The binder covers a helical surface of the Pseudomonas syringae response regulator/TPR domain protein, where small and hydrophobic side chains lie beside a pair of acidic ones. It is a 119-residue nanobody, numbered sequentially along its chain. All structures and binding effects described here are computed, and none is measured.

Target sequence: MMKSVASMTDDPAILEASKAAVDFNLQGVRSYKAGNLPEAQAFFRSALGLQPKNISIVLNMVQSLLHPGQNLGQAAIDECRASLTTLGKIPDSDARYERYQKLRERAFGA

Starting nanobody: QVQLQESGGGLVQAGGSLRLSCAASGITISTNYMAWYRQTPGKQRERIAIIAIDGPTQYVDSVKGRFTISRDDAKNTMYLQMNSLIPEDTAVYYCNLIRTRRGSATEFWGRGTQVTVSS

Computed backbone of the complex, before any changes:
């Protein structure tokens, strides 16, 4: 078997977990656009169980929890903070950096 | 050791139903992602259903509405209820468990069970 930098992404277990995370995230996005925030959050949570440090999925989850169309309780704030803490700092060169900063500022307050 | 054992396969006429079981030992299914795959000769193994830790499920379009993945955490067993079977469902069906730790993943597989759907 030929080994390369891409071989880390070709690990069968990692590849399958990544595909499943993408599938759950897509369902979360569909539910979010349909206005079903609890369902969207459940799908994003399922995706994060497979890829807890996926930038896009963490940001989707946080956005859904902070959505102005639902009552924002301490449990939702705590979950946002936990998810962002698990993700950690992202590179300021990442295309999602501005979205990340805005959502982080909202989750951790002024 | 982790062991996944499928059962419930067999020969069935088109339009019929089967229920597959996957009994797990050496690992708890309730804290892991579980899936069903199938494979026909000469083709790649295909994931057809997955159930997440908290219960959300995902299906490929070819089985959606006909197949139902579920689990019984008390029996440490996953199921696939297959209804309205068609000859194209003929395959070896595999139980799969995905365990993730610290951003890595490990897959466990059963030996498979044959499902044959006659026209």
């Amino acid at each position: 078997m030929m080994k390369s930098v891409a071989s880390m992404t070709d690990d069968p277990a990692i590849l399958e977990a990544s595909k499943a995370a993408v599938d759950f995230n897509l369902q979360g996005v569909r539910s979010y656009k349909a206005g079903n925030l609890p369902e969207a959050q459940a799908f994003f949570r399922s995706a994060l169980g497979l890829q807890p440090k996926n930038i896009s999925i963490v940001l989707n989850m946080v956005q859904s929890l902070l959505h102005p169309g639902q009552n924002l309780g301490q449990a939702a704030i705590d979950e946002c903070r936990a998810s962002l803490t698990t993700l950690g700092k992202i590179p300021d060169s990442d295309a999602r950096y501005e979205r990340y900063q805005k959502l982080r500022e909202r989750a951790f307050g002024a | 050791q982790v062991q996944l054992q499928e059962s419930g396969g067999g020969l069935v006429q088109a339009g019929g139903s089967l229920r597959l079981s996957c009994a797990a030992s050496g690992i708890t299914i309730s804290t892991n992602y579980m899936a069903w795959y199938r494979q026909t000769p000469g083709k790649q193994r295909e994931r057809i259903a997955i159930i997440a830790i908290d219960g959300p499920t995902q299906y490929v379009d070819s089985v959606k509405g006909r197949f139902t993945i579920s689990r019984d955490d008390a029996k440490n067993t996953m199921y696939l209820q297959m209804n309205s079977l068609i000859p194209e469902d003929t395959a070896v069906y595999y139980c799969n468990l995905i365990r993730t730790r610290r951003g890595s993943a490990t897959e466990f597989w059963g030996r498979g069970t044959q499902v044959t759907v006659s026209s």

In the starting model, binder CDR1 and CDR2 gather around target F24 and S46. Binder framework residues Y37 and R47 meet target E16, with R47 also reaching D23, while CDR3 lies over target A13, I14, E16 and A17. Each mutant is compared with the template, meaning the best design so far. Substitutions are always in the binder.

## Mutant 1: P56A

P56A gives a predicted loss. The CDR2 proline rests against target A42, F43 and S46, and with alanine the model cannot place the nanobody reliably. The ring probably supplies both packing surface and loop rigidity.

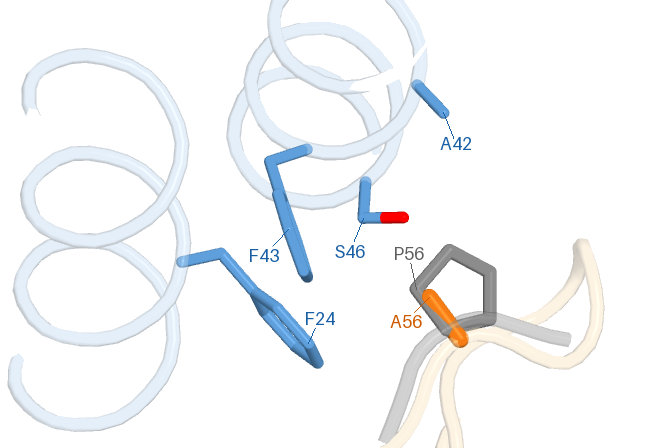
P56A laid onto the template's pose near target F24, A42, F43 and S46, with the old side chain gray, the new one orange and target residues blue. Each close-up shows one of several predicted models, with close polar atoms joined by dashes; the text goes by what most predictions agree on, which may be fewer bonds.

## Mutant 2: Y33P

Y33P is predicted to be harmful. This CDR1 tyrosine lies against target F24, S46, G49 and L50 and hydrogen-bonds to the S46 backbone. Proline has neither its reach nor its hydroxyl, and the binding mode becomes uncertain.

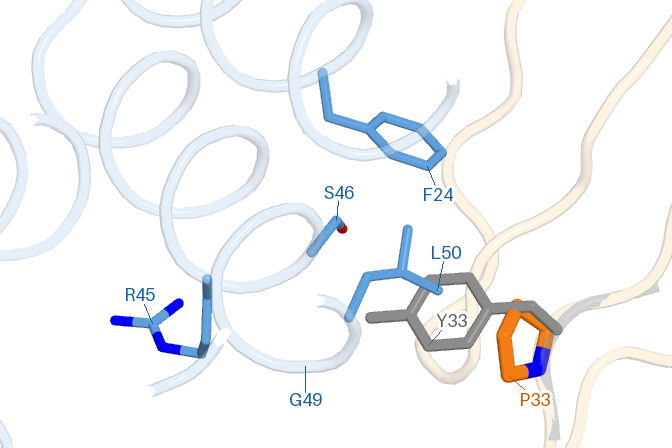
Y33P laid onto the template's pose near target F24, S46, G49 and L50.

## Mutant 3: Y33K

The Y33K mutant is less likely to bind, by the model, and has no dependable placement. Lysine is long, but a flexible, charged chain is presumably a poor replacement for a flat ring between target F24 and L50.

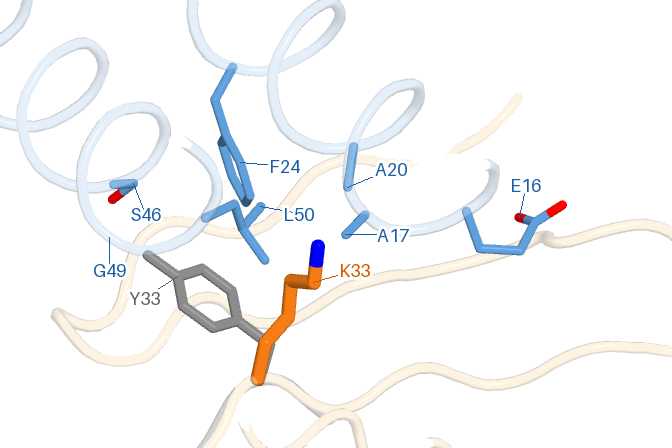
Y33K laid onto the template's pose, with target E16, F24, S46 and L50.

## Mutant 4: T100L

A predicted loss follows T100L in CDR3. Threonine only grazes target G49 and L50, yet with leucine the complex is no longer modelled with confidence. Such light contacts do not explain the result.

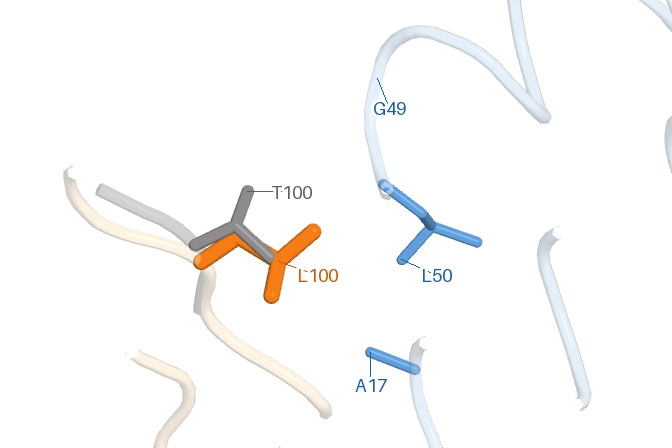
T100L beside target A17, G49 and L50.

## Mutant 5: Y33I

Y33I is predicted to be harmful, and it leaves the docking unresolved. Isoleucine stays hydrophobic but lacks the ring and the hydroxyl that reaches the target S46 backbone, which suggests that hydrophobicity alone is insufficient here.

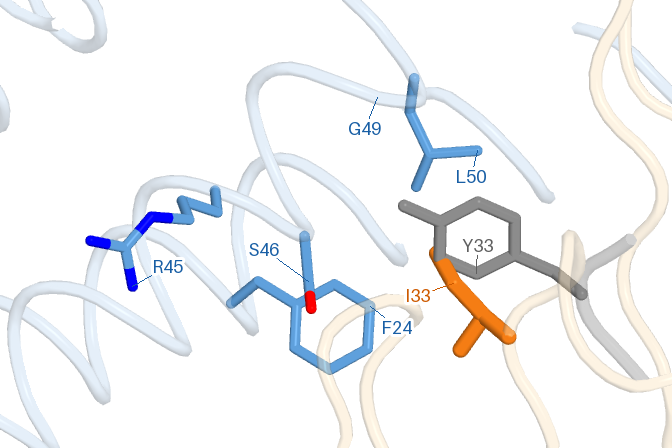
Y33I among target F24, S46, G49 and L50.

## Mutant 6: I50A

With I50A, the nanobody is less likely to bind, by the model. The CDR2 isoleucine leans on target F24, whereas the alanine mutant finds no settled position. Trimming the side chain probably leaves a gap beside the ring.

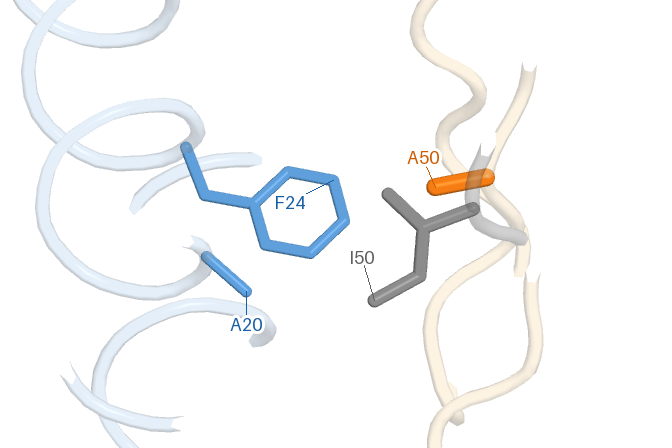
I50A next to target A20 and F24.

## Mutant 7: D54Q

D54Q brings a large predicted gain. The CDR2 aspartate merely brushes target R45, while the longer, neutral glutamine forms a hydrogen bond to target S46. That bond plausibly accounts for the gain, which comes despite binder I98 losing its packing against target A17. This mutant becomes the template.

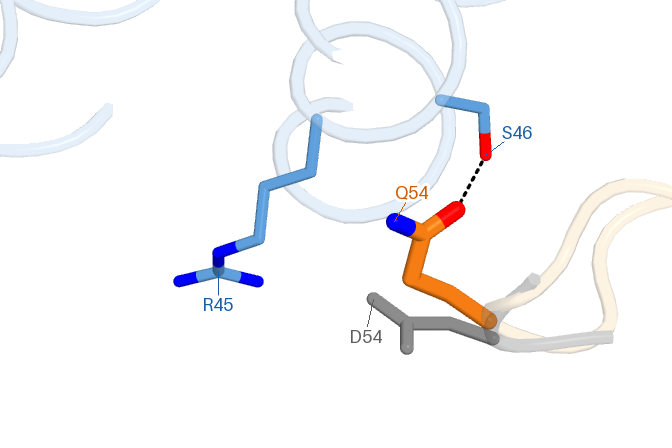
D54Q with target R45 and S46.

## Mutant 8: P56N

P56N is predicted to be harmful. Asparagine meets target A42 and F43 just as proline does, so the contacts offer no explanation. As with alanine, the missing rigid, nonpolar ring may be responsible.

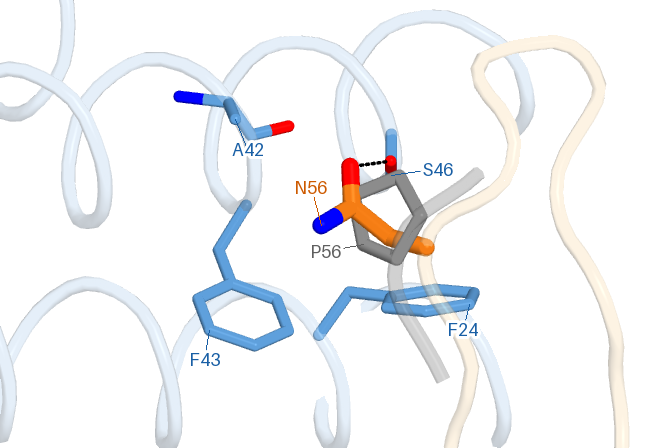
P56N near target F24, A42, F43 and S46.

## Mutant 9: Y33I

Repeated on the D54Q template, Y33I causes a large predicted loss, again without a reliable binding mode. The hydrogen bond from binder Q54 apparently cannot make up for the tyrosine's packing and its own bond to target S46.

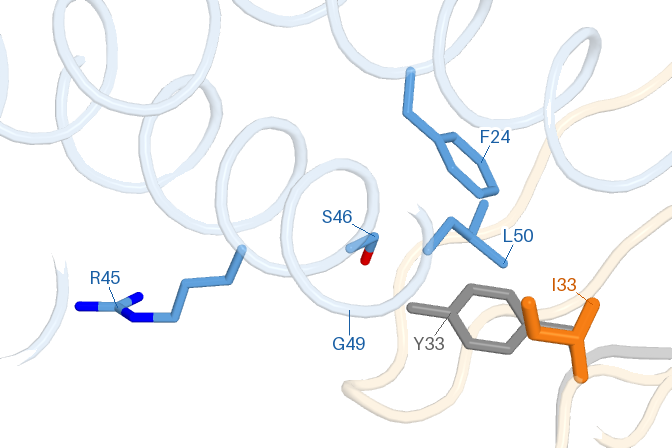
Y33I with target F24, R45, S46, G49 and L50.

## Mutant 10: T57I

T57I in CDR2 is predicted to be harmless but brings no clear benefit, so it is not kept. Both side chains only skim target F24 and F43, probably leaving the added hydrophobic surface little to cover.

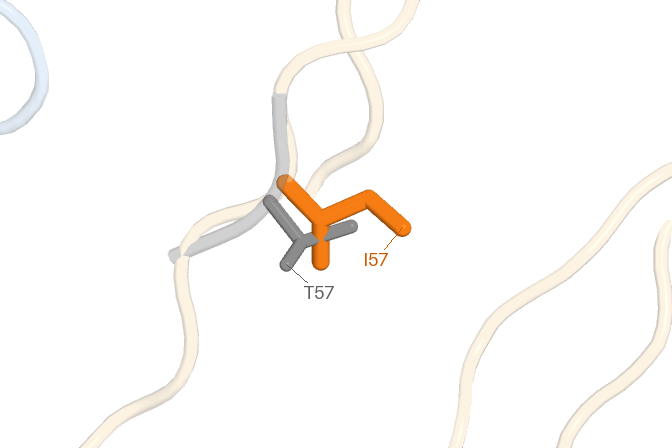
T57I, with no target residue close enough to be drawn.

## Mutant 11: I98T

The I98T mutant is far less likely to bind, by the model. In this template the CDR3 isoleucine makes only glancing contact with target E16 and A17, yet threonine leaves the docking uncertain. The contacts do not account for so large an effect; isoleucine may support the loop's shape.

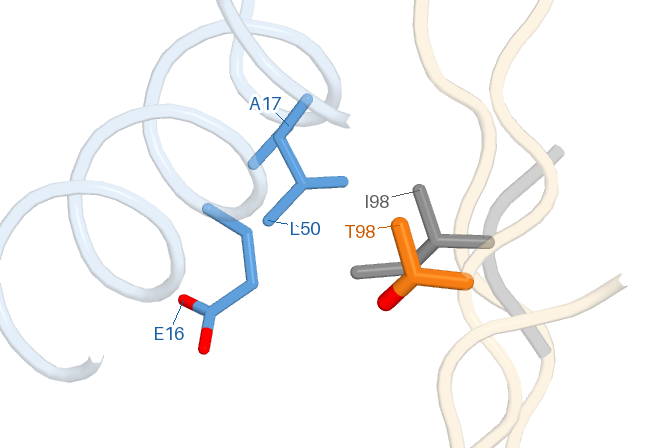
I98T near target E16, A17 and L50.

## Mutant 12: Y33S

Y33S produces a large predicted loss and no trustworthy placement. Serine retains a hydroxyl, but on a side chain presumably too short to span target F24, S46, G49 and L50 as tyrosine does.

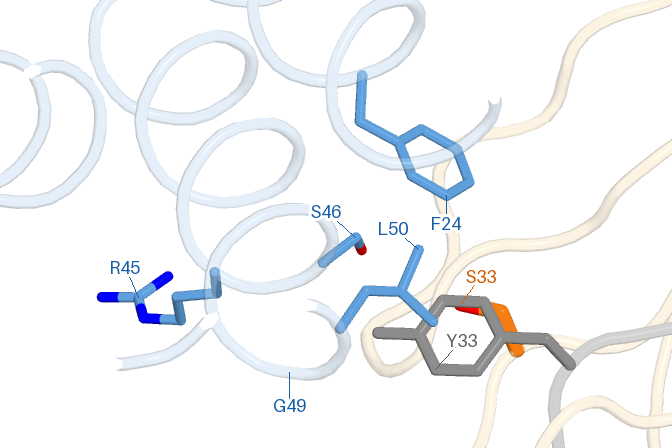
Y33S beside target F24, S46, G49 and L50.

## Mutant 13: Q58L

Q58L is predicted to be helpful. In the template, this CDR2 glutamine lies against target D23 and F24. Leucine keeps both contacts and adds target Q27 and F43, while binder I98 regains its packing against A17. A nonpolar side chain seems to suit the two phenylalanines. The template now carries D54Q + Q58L.

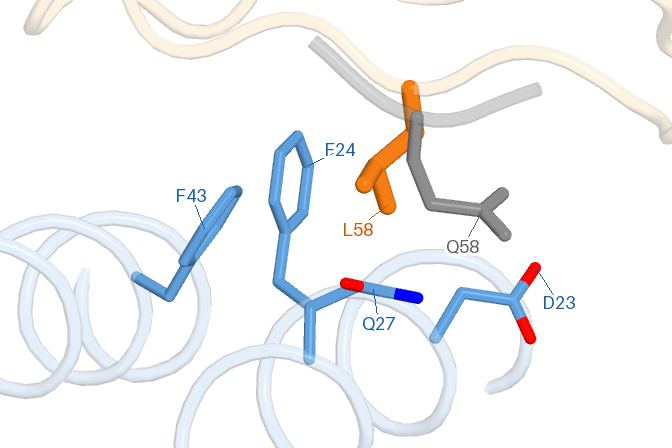
Q58L among target D23, F24, Q27 and F43.

## Mutant 14: L58R

A large predicted loss accompanies L58R. Arginine still meets target D23, F24 and Q27 and adds a salt bridge to D23, but it gives up F43, and binder R47 loses its packing against target A20. Hydrophobic coverage appears to be worth more here than a second charge partner for D23.

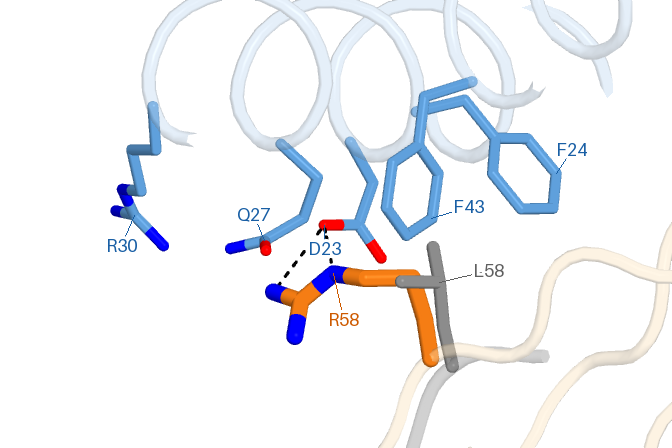
L58R with target D23, F24, Q27, R30 and F43.

## Mutant 15: T100I

T100I leaves predicted binding about unchanged and is not carried forward. Threonine now hydrogen-bonds to the target G49 backbone, and isoleucine exchanges that bond for packing against L50, apparently an even trade. Unlike leucine, both branch at the beta carbon, which may matter, although leucine is tested on a different template.

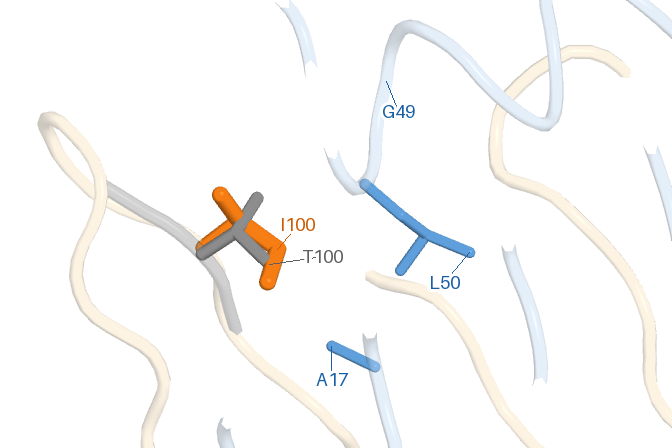
T100I beside target A17, G49 and L50.

## Mutant 16: Y33N

Y33N is predicted to be very harmful. Asparagine preserves the F24 contact and the hydrogen bond to the target S46 backbone, but not the packing against S46, G49 and L50. Binder A52 also loses contact with S46. The hydrogen bond thus seems insufficient without the ring's broad surface.

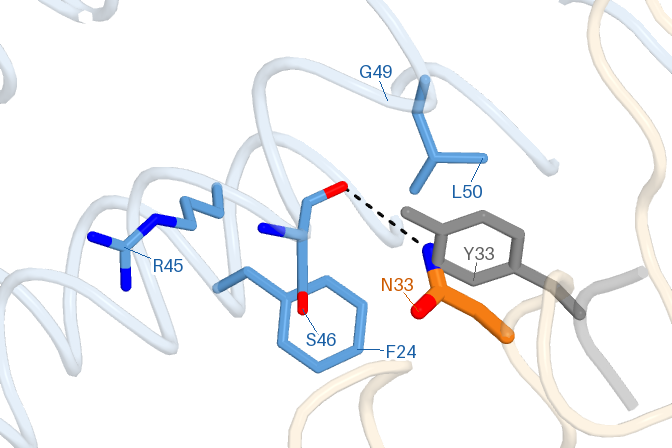
Y33N among target F24, S46, G49 and L50.

## Mutant 17: I98V

I98V makes the nanobody much less likely to bind, by the model. Isoleucine touches target A17 in this template, and valine, one carbon smaller, holds no consistent contact. Together with I98T, this points to a need for isoleucine's bulk, though the A17 contact alone is an incomplete explanation because it comes and goes between templates.

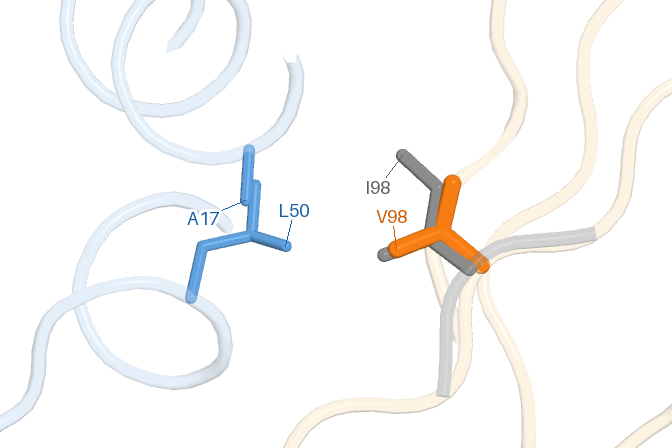
I98V near target A17 and L50.

## Mutant 18: E107L

E107L yields a predicted gain. Glutamate and leucine at this CDR3 position both lie against target A13 and E16, and binder I98 again loses its packing against A17. The likely benefit is the removal of a negative charge beside the acidic E16, with a nonpolar surface offered to A13. The substitution joins the template.

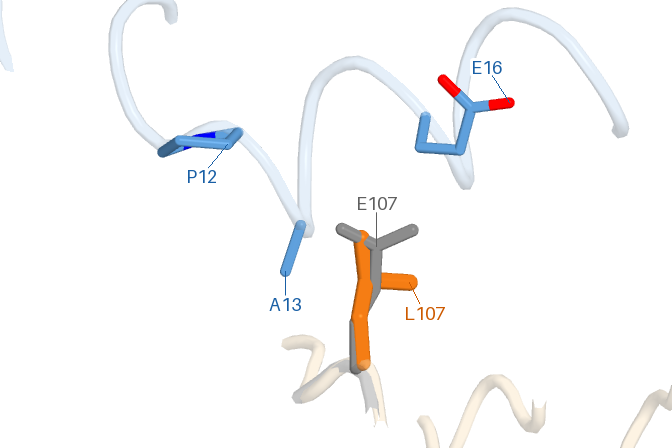
E107L with target P12, A13 and E16.

## Mutant 19: I50V

I50V results in a predicted loss, so the template stands. Valine still reaches target F24, but binder T100 loses its hydrogen bond to the G49 backbone. As with alanine, a smaller side chain may fill the space less well, here perhaps shifting the nanobody slightly.

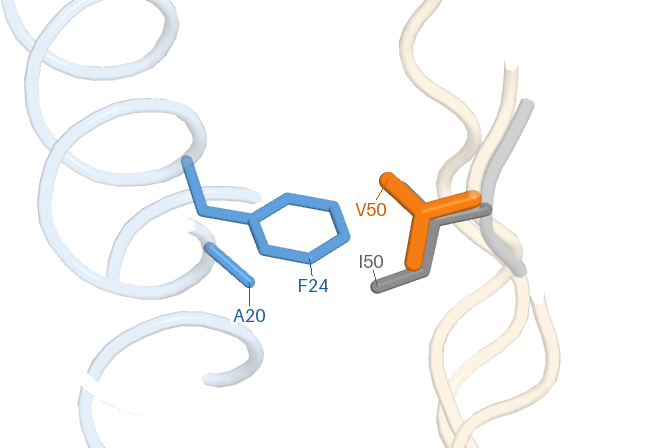
I50V next to target A20 and F24.

## Final design and target preferences

The best design overall is D54Q + Q58L + E107L. It shows a large predicted gain over the start, and its interface is modelled with confidence.

Final nanobody: QVQLQESGGGLVQAGGSLRLSCAASGITISTNYMAWYRQTPGKQRERIAIIAIQGPTLYVDSVKGRFTISRDDAKNTMYLQMNSLIPEDTAVYYCNLIRTRRGSATLFWGRGTQVTVSS

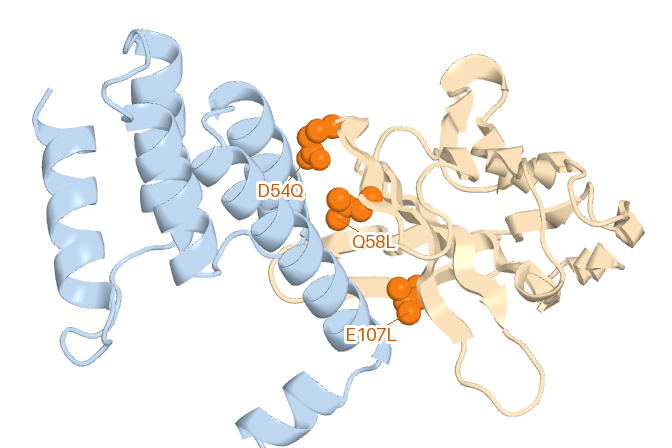
The whole final complex, with the target pale blue, the binder pale orange and the side chains that differ from the start as orange spheres.

The predictions favor close, largely nonpolar packing around target F24, F43 and L50, supported by hydrogen bonds to S46. Binder position 33 calls for tyrosine, which provides both a broad ring and a bond to the target backbone. The model also prefers isoleucine at 50, proline at 56, leucine at 58, and glutamine at 54 to reach target S46.

At the acidic part of the site, binder Y37 hydrogen-bonds to target E16 and R47 forms salt bridges with E16 and D23, although neither is tested by substitution. Nearby, the predictions favor neutral leucine at binder 107 and isoleucine at 98. Position 57 tolerates threonine or isoleucine, as does 100, where leucine fares worse on the starting design.

The changes that the predictions disfavor are replacing binder Y33 or P56, shrinking I50 or I98, placing an acid at 107 beside target E16, and trading the hydrophobic packing at 58 for a salt bridge.